Designing an antibody Fv against ribosomal protein bS20

How can one binder accommodate charged, polar and nonpolar groups in a single small patch? That is the problem at this site on bacterial small ribosomal subunit protein bS20, where a loop of alternating charges adjoins helical surfaces and the end of the chain. All structures and binding effects here are computed, not measured, and may be mistaken.

Target: MANSQQARKRATQNTKRRLLNASQRSTMRTHIKSFIKAVESKEKDANALQADYRSATSQLDQSARRGLTHRNKAARLKSRLNRRLKEAVAES

Starting binder: VH: EVQLVQSGAEVKKPGESLRISCKGSGYTFTSYAISWVRQMPGKGLEWMGRIYPGNSDTNYSPSFQGHVTLSADKSISTAYLQWSSLKASDTAIYYCARTNRHGGSPYHSWGQGTLVTVSS VL: DIQMTQSPSSLSASVGDRVTITCRASQSISQLLNWYQQKPGKAPKLLIYANDALQSGVPSRFSGRLSGTDFTLTISSLQPEDFATYYCQQHNNNTTTFGQGTKVEIK

Folding the sequences together gives this model.
């Protein structure tokens, strides 16, 4: 009885954790996609693109702190987003 | 190749009017703004203002508001900086520079500068 | 209003020296900062844009860095052609501001 109740509690907590992690990854991917779309549209000025870049990299840093993205992968992705920002500013 | 070619040097007296020009080529003139930058003798760069020739949208530095007028003639790809009444303190080199598509920085292309000398 | 304070106003250095020029914002901002070089009798030339991106054709001895509110331009090994005046630039709210300039002179 006690072990069965503890097993049900752990299963419920694992499900909640899985759903939270999926939501946080989706939010991160949405911010990154929004920045890339803004870069590709060429409709935003450099300051607006910088704001979108900071929003996307903030989400990426949060994911790394939560263990959803490895620290080294997050750093590489931030570097690639920064390069996209600089290319867009050079082209404007 | 983007080029900005400015009108030649001017020697004027206080109280006189003046209009100097900046002609752009090698790009779509109405898709970018033109900024004007003053450099007094031995001094640094001072942003004066910006005009978007496509719609005449204009922003002035507070230090130059009411003292100068920016204008453009898009049919000949030319921006203008104008004084209705020059002062001796207007003695400087004046640069035009092309902004980005949204009227900001960086400035990749600059004119060669126009020396304006105002002396009694 | 964001104020940009550039320092030093001048410096003397020898060929081969490492030179650092600072442009400080009055508060932390999300803006992109640019650096220009100006030689006597010439128009300014863009060196660095977006804080640390090298403009095409600019030697790799030039670099930019942002740390907090401090924007720095570094020349890792000064060359004879680098004796010039340097300006930082920012743009915000439809206005542009240049730093006061740093004159780099031969020692």
């Amino acid at each position: 009885m006690a072990n069965s109740q503890q097993a049900r509690k752990r299963a419920t907590q694992n499900t909640k954790r899985r759903l939270l992690n999926a939501s946080q990854r989706s939010t991160m991917r949405t911010h990154i996609k929004s920045f890339i779309k803004a870069v590709e549209s060429k409709e935003k000025d450099a300051n607006a693109l910088q704001a979108d870049y900071r929003s996307a990299t903030s989400q990426l840093d949060q994911s790394a702190r939560r263990g959803l993205t490895h620290r080294n992968k997050a750093a590489r992705l931030k570097s690639r987003l920064n390069r996209r920002l600089k290319e867009a500013v050079a082209e404007s | 190749e983007v080029q900005l070619v400015q009108s030649g040097a001017e020697v004027k007296k206080p109280g006189e009017s003046l209009r100097i020009s900046c002609k752009g080529s090698g790009y779509t003139f109405t898709s970018y703004a033109i900024s004007w930058v003053r450099q007094m003798p031995g001094k640094g760069l001072e942003w004066m203002g910006r005009i978007y020739p496509g719609n005449s949208d204009t922003n002035y530095s507070p230090s130059f508001q009411g003292h100068v007028t920016l204008s453009a003639d898009k049919s000949i790809s030319t921006a203008y900086l104008q004084w209705s009444s020059l002062k001796a303190s207007d003695t400087a080199i004046y640069y035009c520079a092309r902004t980005n598509r949204h009227g900001g920085s960086p400035y990749h292309s600059w004119g060669q500068g126009t020396l304006v000398t105002v002396s009694s | 209003d964001i104020q940009m304070t550039q320092s030093p106003s001048s410096l003397s250095a020898s060929v081969g020296d490492r030179v650092t020029i600072t442009c400080r914002a009055s508060q932390s901002i999300s803006q992109l900062l640019n650096w220009y070089q100006q030689k006597p009798g010439k128009a300014p030339k863009l060196l660095i844009y977006a804080n640390d991106a090298l403009q095409s054709g600019v030697p790799s001895r030039f670099s930019g860095r942002l740390s907090g509110t401090d924007f720095t331009l570094t020349i890792s090994s000064l060359q004879p052609e680098d004796f010039a005046t340097y300006y930082c630039q920012q743009h915000n709210n439809n206005t542009t501001t240049f730093g006061q300039g740093t004159k780099v002179e031969i020692k």

H: and L: mark the binder's heavy and light chains, and residues without a prefix belong to the target. Numbering is sequential along each chain, not by an antibody scheme. Each candidate is made from, and compared with, the best design so far.

Candidate 1. Problem: What would you expect from L:p.Ser30Pro? Solution: Expect roughly unchanged binding. In CDR-L1, L:Ser30 rests against Arg54, whereas proline only grazes Gln50. Elsewhere, H:His102 gains a hydrogen bond to the Lys42 backbone. The loss and gain may offset each other, and the starting design stays.

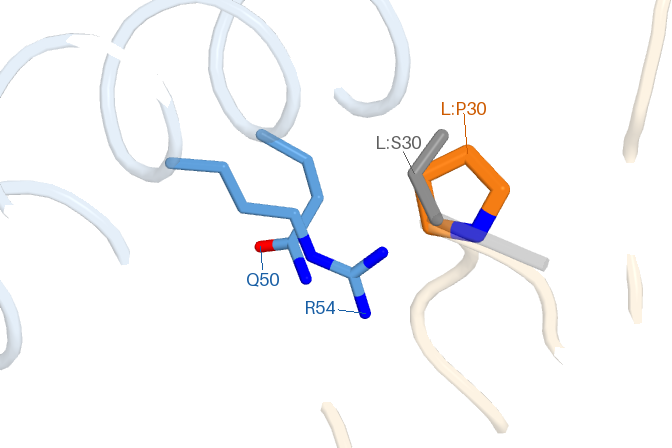
L:p.Ser30Pro near Gln50 and Arg54, with the old side chain gray, the new one orange and target residues blue. In every panel, a dashed line is a polar contact in that particular model; the text goes by what most predictions agree on, which may be fewer bonds.

Candidate 2. Problem: Should L:p.Tyr49His be prioritized? Solution: No, predicted binding falls sharply. The framework residue L:Tyr49 lies against Lys86, Val89 and Ala90. The histidine variant cannot be placed reliably, so its contacts are unknown. A smaller, more polar ring plausibly covers this largely nonpolar patch less well.

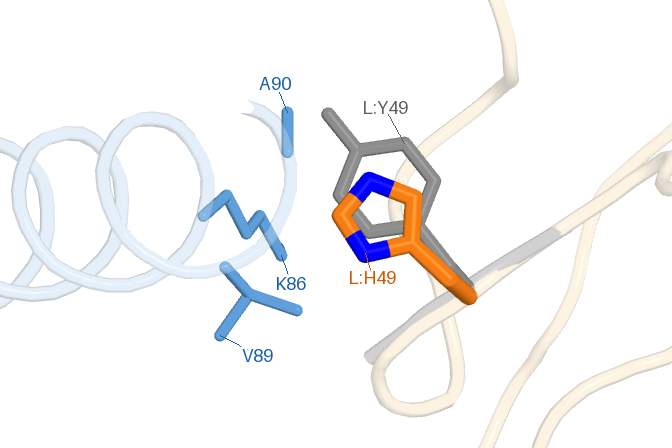
L:p.Tyr49His laid onto the earlier design's pose, with Lys86, Val89 and Ala90.

Candidate 3. Problem: Does H:p.His102Phe increase binding, decrease it or leave it unchanged? Solution: Predicted binding increases. In CDR-H3, both rings lie against Glu43, Lys44 and Asp45. Phenylalanine gives up histidine's hydrogen bond to the Glu43 backbone, while neighboring H:Arg101 gains one to the Lys42 backbone. Even charged residues have nonpolar carbon segments, which phenylalanine may cover better. The change is carried forward.

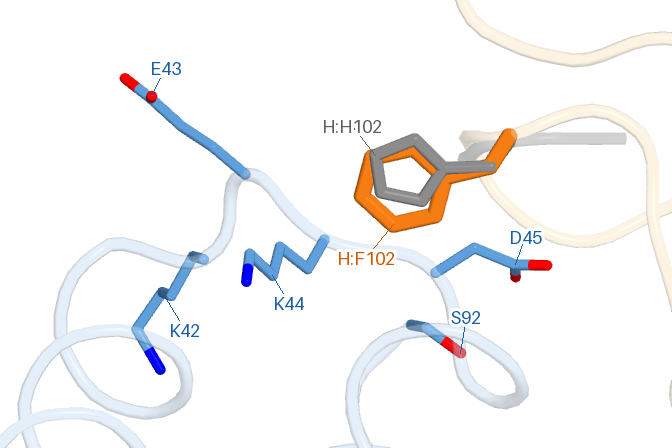
H:p.His102Phe beside Lys42, Glu43, Lys44, Asp45 and Ser92.

Candidate 4. Problem: Suppose H:p.Asn100Tyr is introduced; what happens to binding? Solution: It is predicted to decrease. In the best design so far, H:Asn100 of CDR-H3 hydrogen-bonds to Asp45 and contacts Ser92. Tyrosine yields no dependable pose, but its bulk may be unable to reproduce the short amide's bonding geometry.

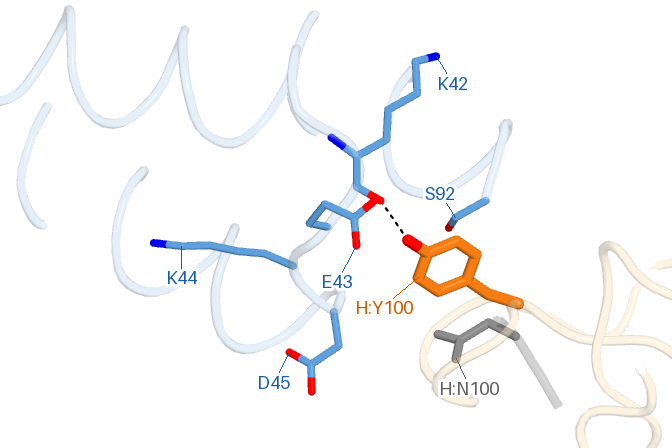
H:p.Asn100Tyr with Lys42, Glu43, Lys44, Asp45 and Ser92.

Candidate 5. Problem: What would you expect from H:p.Phe102Glu? Solution: Expect much weaker binding. The ring covering Glu43, Lys44 and Asp45 is gone, and the variant's placement is uncertain. A carboxylate beside two acidic residues probably adds repulsion to the loss of packing.

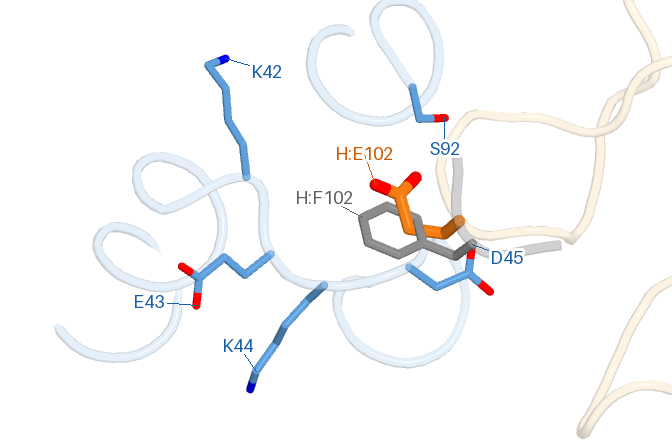
H:p.Phe102Glu laid onto the earlier design's pose, with Lys42 through Asp45 and Ser92.

Candidate 6. Problem: Does H:p.Phe102Pro deserve priority? Solution: No, modelled binding falls. No trustworthy pose emerges. Proline is nonpolar, but it is short and constrains the backbone, so it probably cannot span Glu43 through Asp45 as phenylalanine does.

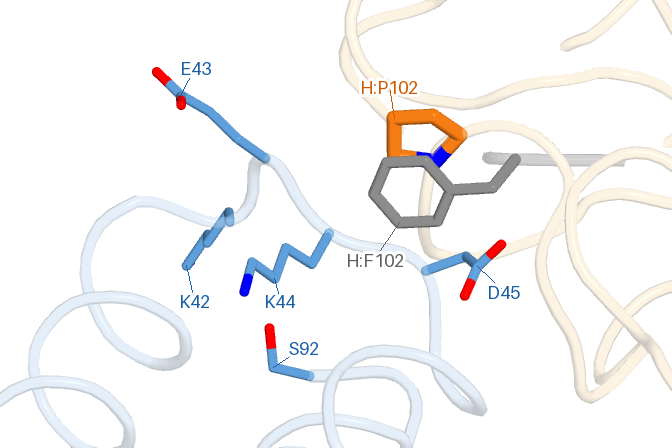
H:p.Phe102Pro with Lys42 through Asp45 and Ser92.

Candidate 7. Problem: How would you classify the effect of L:p.Asp52His on binding? Solution: As a large predicted decrease. In CDR-L2, L:Asp52 forms a salt bridge with Lys86. The variant's pose is unresolved, but histidine cannot supply the negative charge, which likely explains the loss.

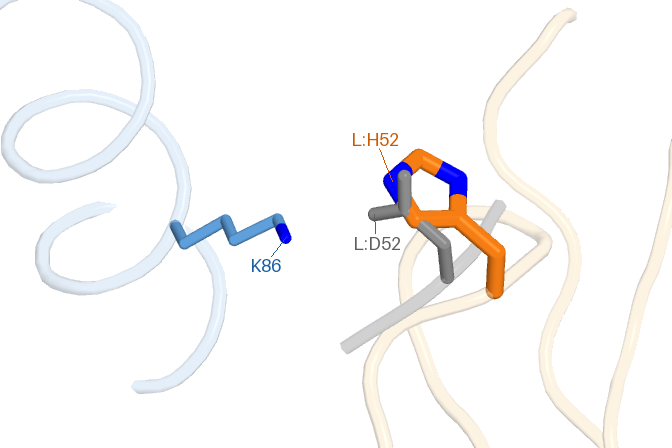
L:p.Asp52His beside Lys86.

Candidate 8. Problem: What happens to binding with L:p.Asn92Pro? Solution: It is predicted to increase. In CDR-L3, L:Asn92 only brushes Asn47, and proline makes no lasting target contact, although H:Ser105 now settles against Ser92. Local contacts do not explain the gain; proline may act indirectly by stiffening its loop. The change is kept.

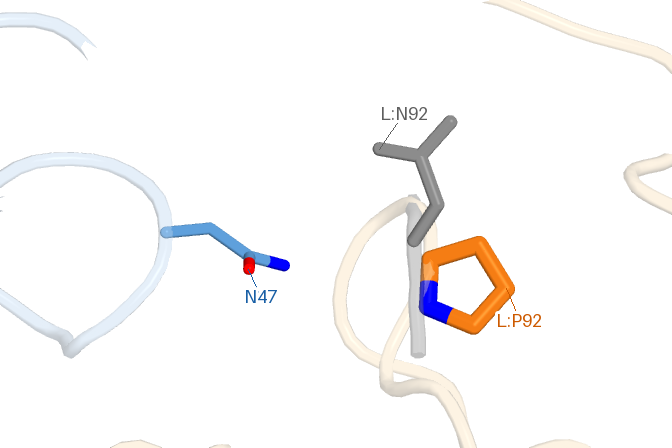
L:p.Asn92Pro near Asn47.

Candidate 9. Problem: What would you expect from H:p.Tyr32Arg? Solution: Expect weaker binding. In CDR-H1, H:Tyr32 lightly touches Glu91 and Ser92. Arginine adds a hydrogen bond to the Ser92 backbone, but H:Ser105 loses its packing there. A bond at the exposed chain end may be worth too little to compensate.

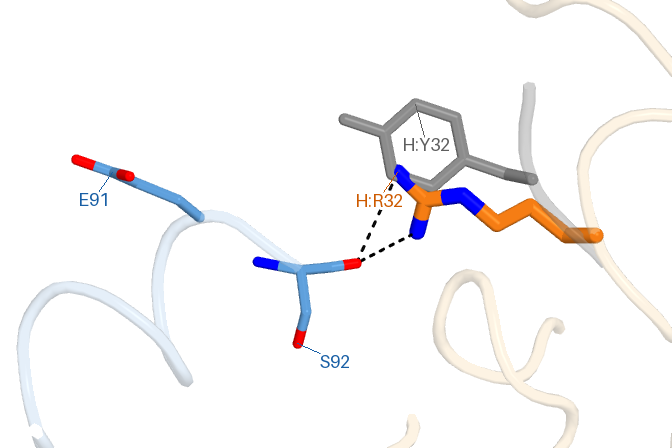
H:p.Tyr32Arg beside Glu91 and Ser92.

Candidate 10. Problem: With L:Pro92 now present, should H:p.Phe102Pro be prioritized? Solution: No, predicted binding again falls. Proline merely skims Lys42 and Glu43, where phenylalanine covers Glu43 through Asp45, and H:Ser105 loses its packing against Ser92. H:Asn100 gains contact with Glu91 and H:Arg101 bonds to the Lys44 backbone, but these apparently cannot replace the ring.

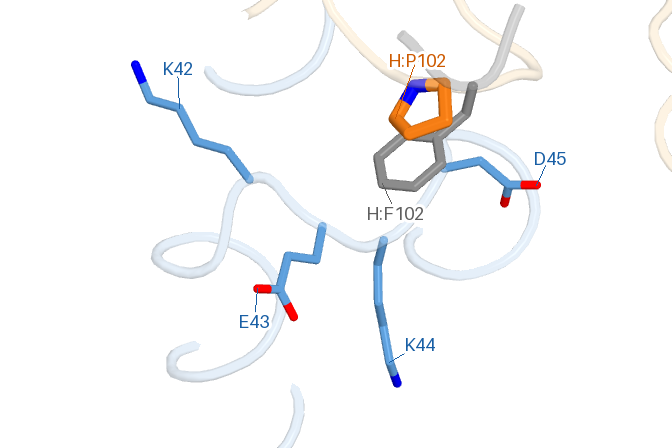
H:p.Phe102Pro with Lys42, Glu43, Lys44 and Asp45.

Candidate 11. Problem: Is binding increased, decreased or unchanged by L:p.Gln31Asn? Solution: Increased, by prediction. In CDR-L1, L:Gln31 makes only glancing contact with Asn47, whereas asparagine sits against it. The amide is retained on a side chain one carbon shorter, which seems to fit better. This becomes the best design so far.

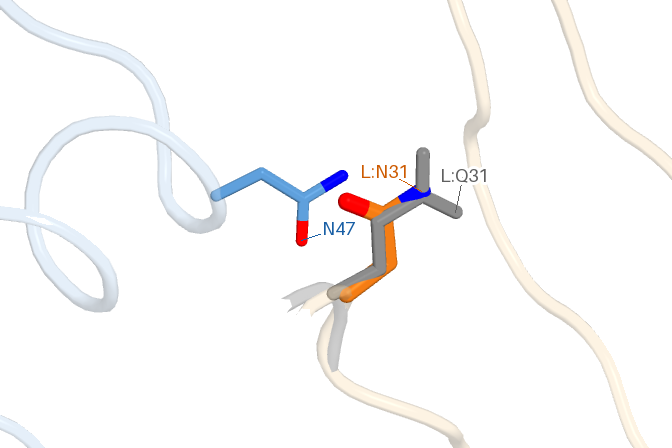
L:p.Gln31Asn beside Asn47.

Candidate 12. Problem: If H:p.Phe102Asn is introduced, what happens to binding? Solution: Computed binding drops steeply. Phenylalanine's packing against Glu43, Lys44 and Asp45 dwindles to faint contact, and L:Tyr49 loses its packing against Val89. A small amide appears to offer too little nonpolar surface here.

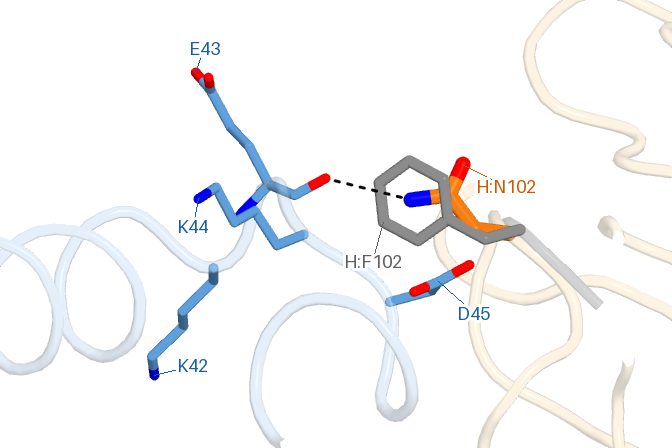
H:p.Phe102Asn with Lys42 through Asp45.

Candidate 13. Problem: What would you expect from the reversion H:p.Phe102His? Solution: Expect far weaker binding. Histidine still lies against Glu43 through Asp45 and adds hydrogen bonds to the Lys42 and Glu43 backbones, while L:Leu32 loses its backbone hydrogen bond to Asn47. Together with candidate 3, this suggests that a nonpolar ring matters more here than hydrogen bonds, which must compete with water.

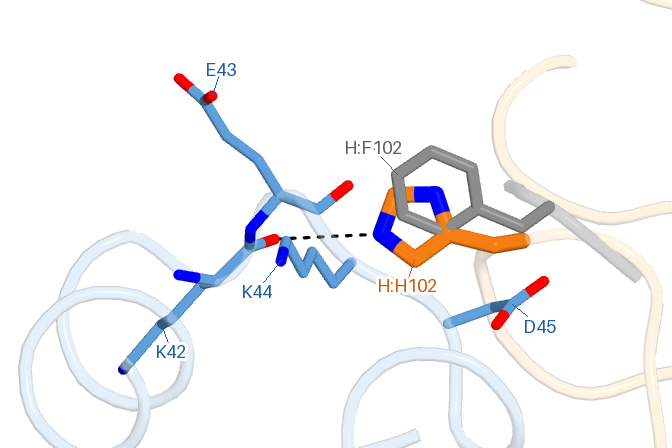
H:p.Phe102His with Lys42 through Asp45.

Candidate 14. Problem: Is H:p.Gly104Tyr worth prioritizing? Solution: No, predicted binding falls greatly. In CDR-H3, the H:Gly104 backbone hydrogen-bonds to Asp45. Tyrosine instead presses against Asp45, Ala46, Leu49 and Val89, and the binder shifts. H:Tyr32 and H:Arg98 gain contacts with Ser92, and L:Ile29 with Arg54, but H:Asn100 loses its packing on Ser92, L:Asn31 its packing on Asn47, and L:Leu32 its bond to Asn47. The original pose probably has no room for the ring.

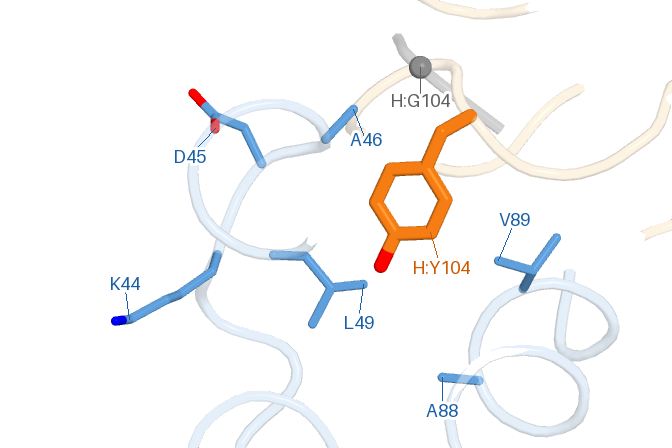
H:p.Gly104Tyr among Lys44, Asp45, Ala46, Leu49, Ala88 and Val89.

Candidate 15. Problem: How would you classify the effect of H:p.Ser105Lys? Solution: As a large decrease in predicted binding. In CDR-H3, H:Ser105 now sits loosely by Asp45, Val89 and Ser92. Lysine only grazes Ala88 through Glu91, forming no salt bridge, and H:Asn100 loses its packing against Ser92. The long, charged side chain may disturb the loop, though these light contacts hardly explain so large an effect.

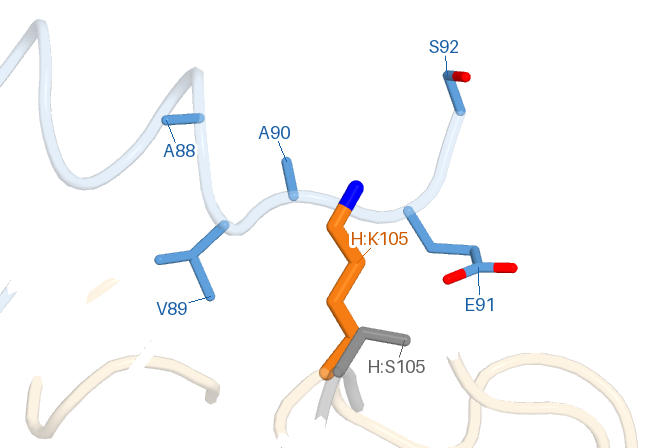
H:p.Ser105Lys near Ala88, Val89, Ala90, Glu91 and Ser92.

The best design overall is candidate 11, carrying H:p.His102Phe + L:p.Asn92Pro + L:p.Gln31Asn. It is predicted to bind far better than the start, with moderate confidence in the modelled interface.

Final binder: VH: EVQLVQSGAEVKKPGESLRISCKGSGYTFTSYAISWVRQMPGKGLEWMGRIYPGNSDTNYSPSFQGHVTLSADKSISTAYLQWSSLKASDTAIYYCARTNRFGGSPYHSWGQGTLVTVSS VL: DIQMTQSPSSLSASVGDRVTITCRASQSISNLLNWYQQKPGKAPKLLIYANDALQSGVPSRFSGRLSGTDFTLTISSLQPEDFATYYCQQHPNNTTTFGQGTKVEIK

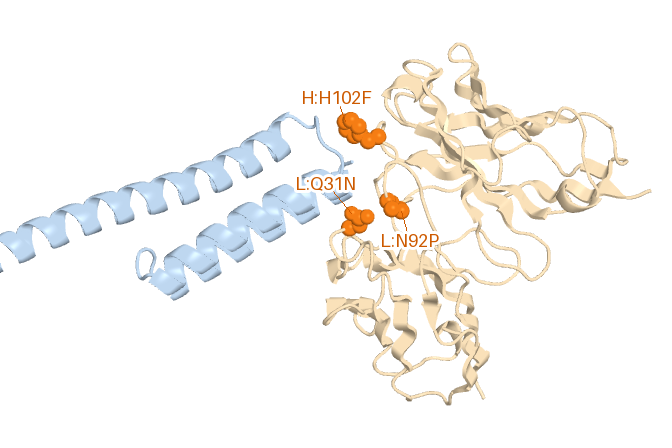
The final complex, with the target pale blue, the binder pale orange and side chains that differ from the start as orange spheres.

What does this target want from a binder? At the charged loop, the predictions favor a nonpolar aromatic ring, H:Phe102, across Glu43 through Asp45. Polar partners flank it: H:Arg101 bonds to the Lys42 backbone and pairs with Glu43, while the short amide of H:Asn100 and the backbone of H:Gly104 bond to Asp45.

On the helices, they favor L:Tyr49 over Val89 and Ala90, the negative charge of L:Asp52 opposite Lys86, and the compact amide of L:Asn31 against Asn47. L:Pro92 seems to help indirectly. Other contacts go untested: H:Pro106 meets Val89, L:Ala50 and L:Ala53 meet Lys86, L:Leu32 covers Ala46 and Gln50, and the L:Leu32 and L:His91 backbones bond to Asn47.

The predictions disfavor polar, acidic or proline replacements for H:Phe102, histidine in place of L:Tyr49 or L:Asp52, arginine for H:Tyr32, and the bulkier residues tried at H:Asn100, H:Gly104 and H:Ser105. They give little reason to add a hydrogen bond or extra bulk at the expense of existing contacts.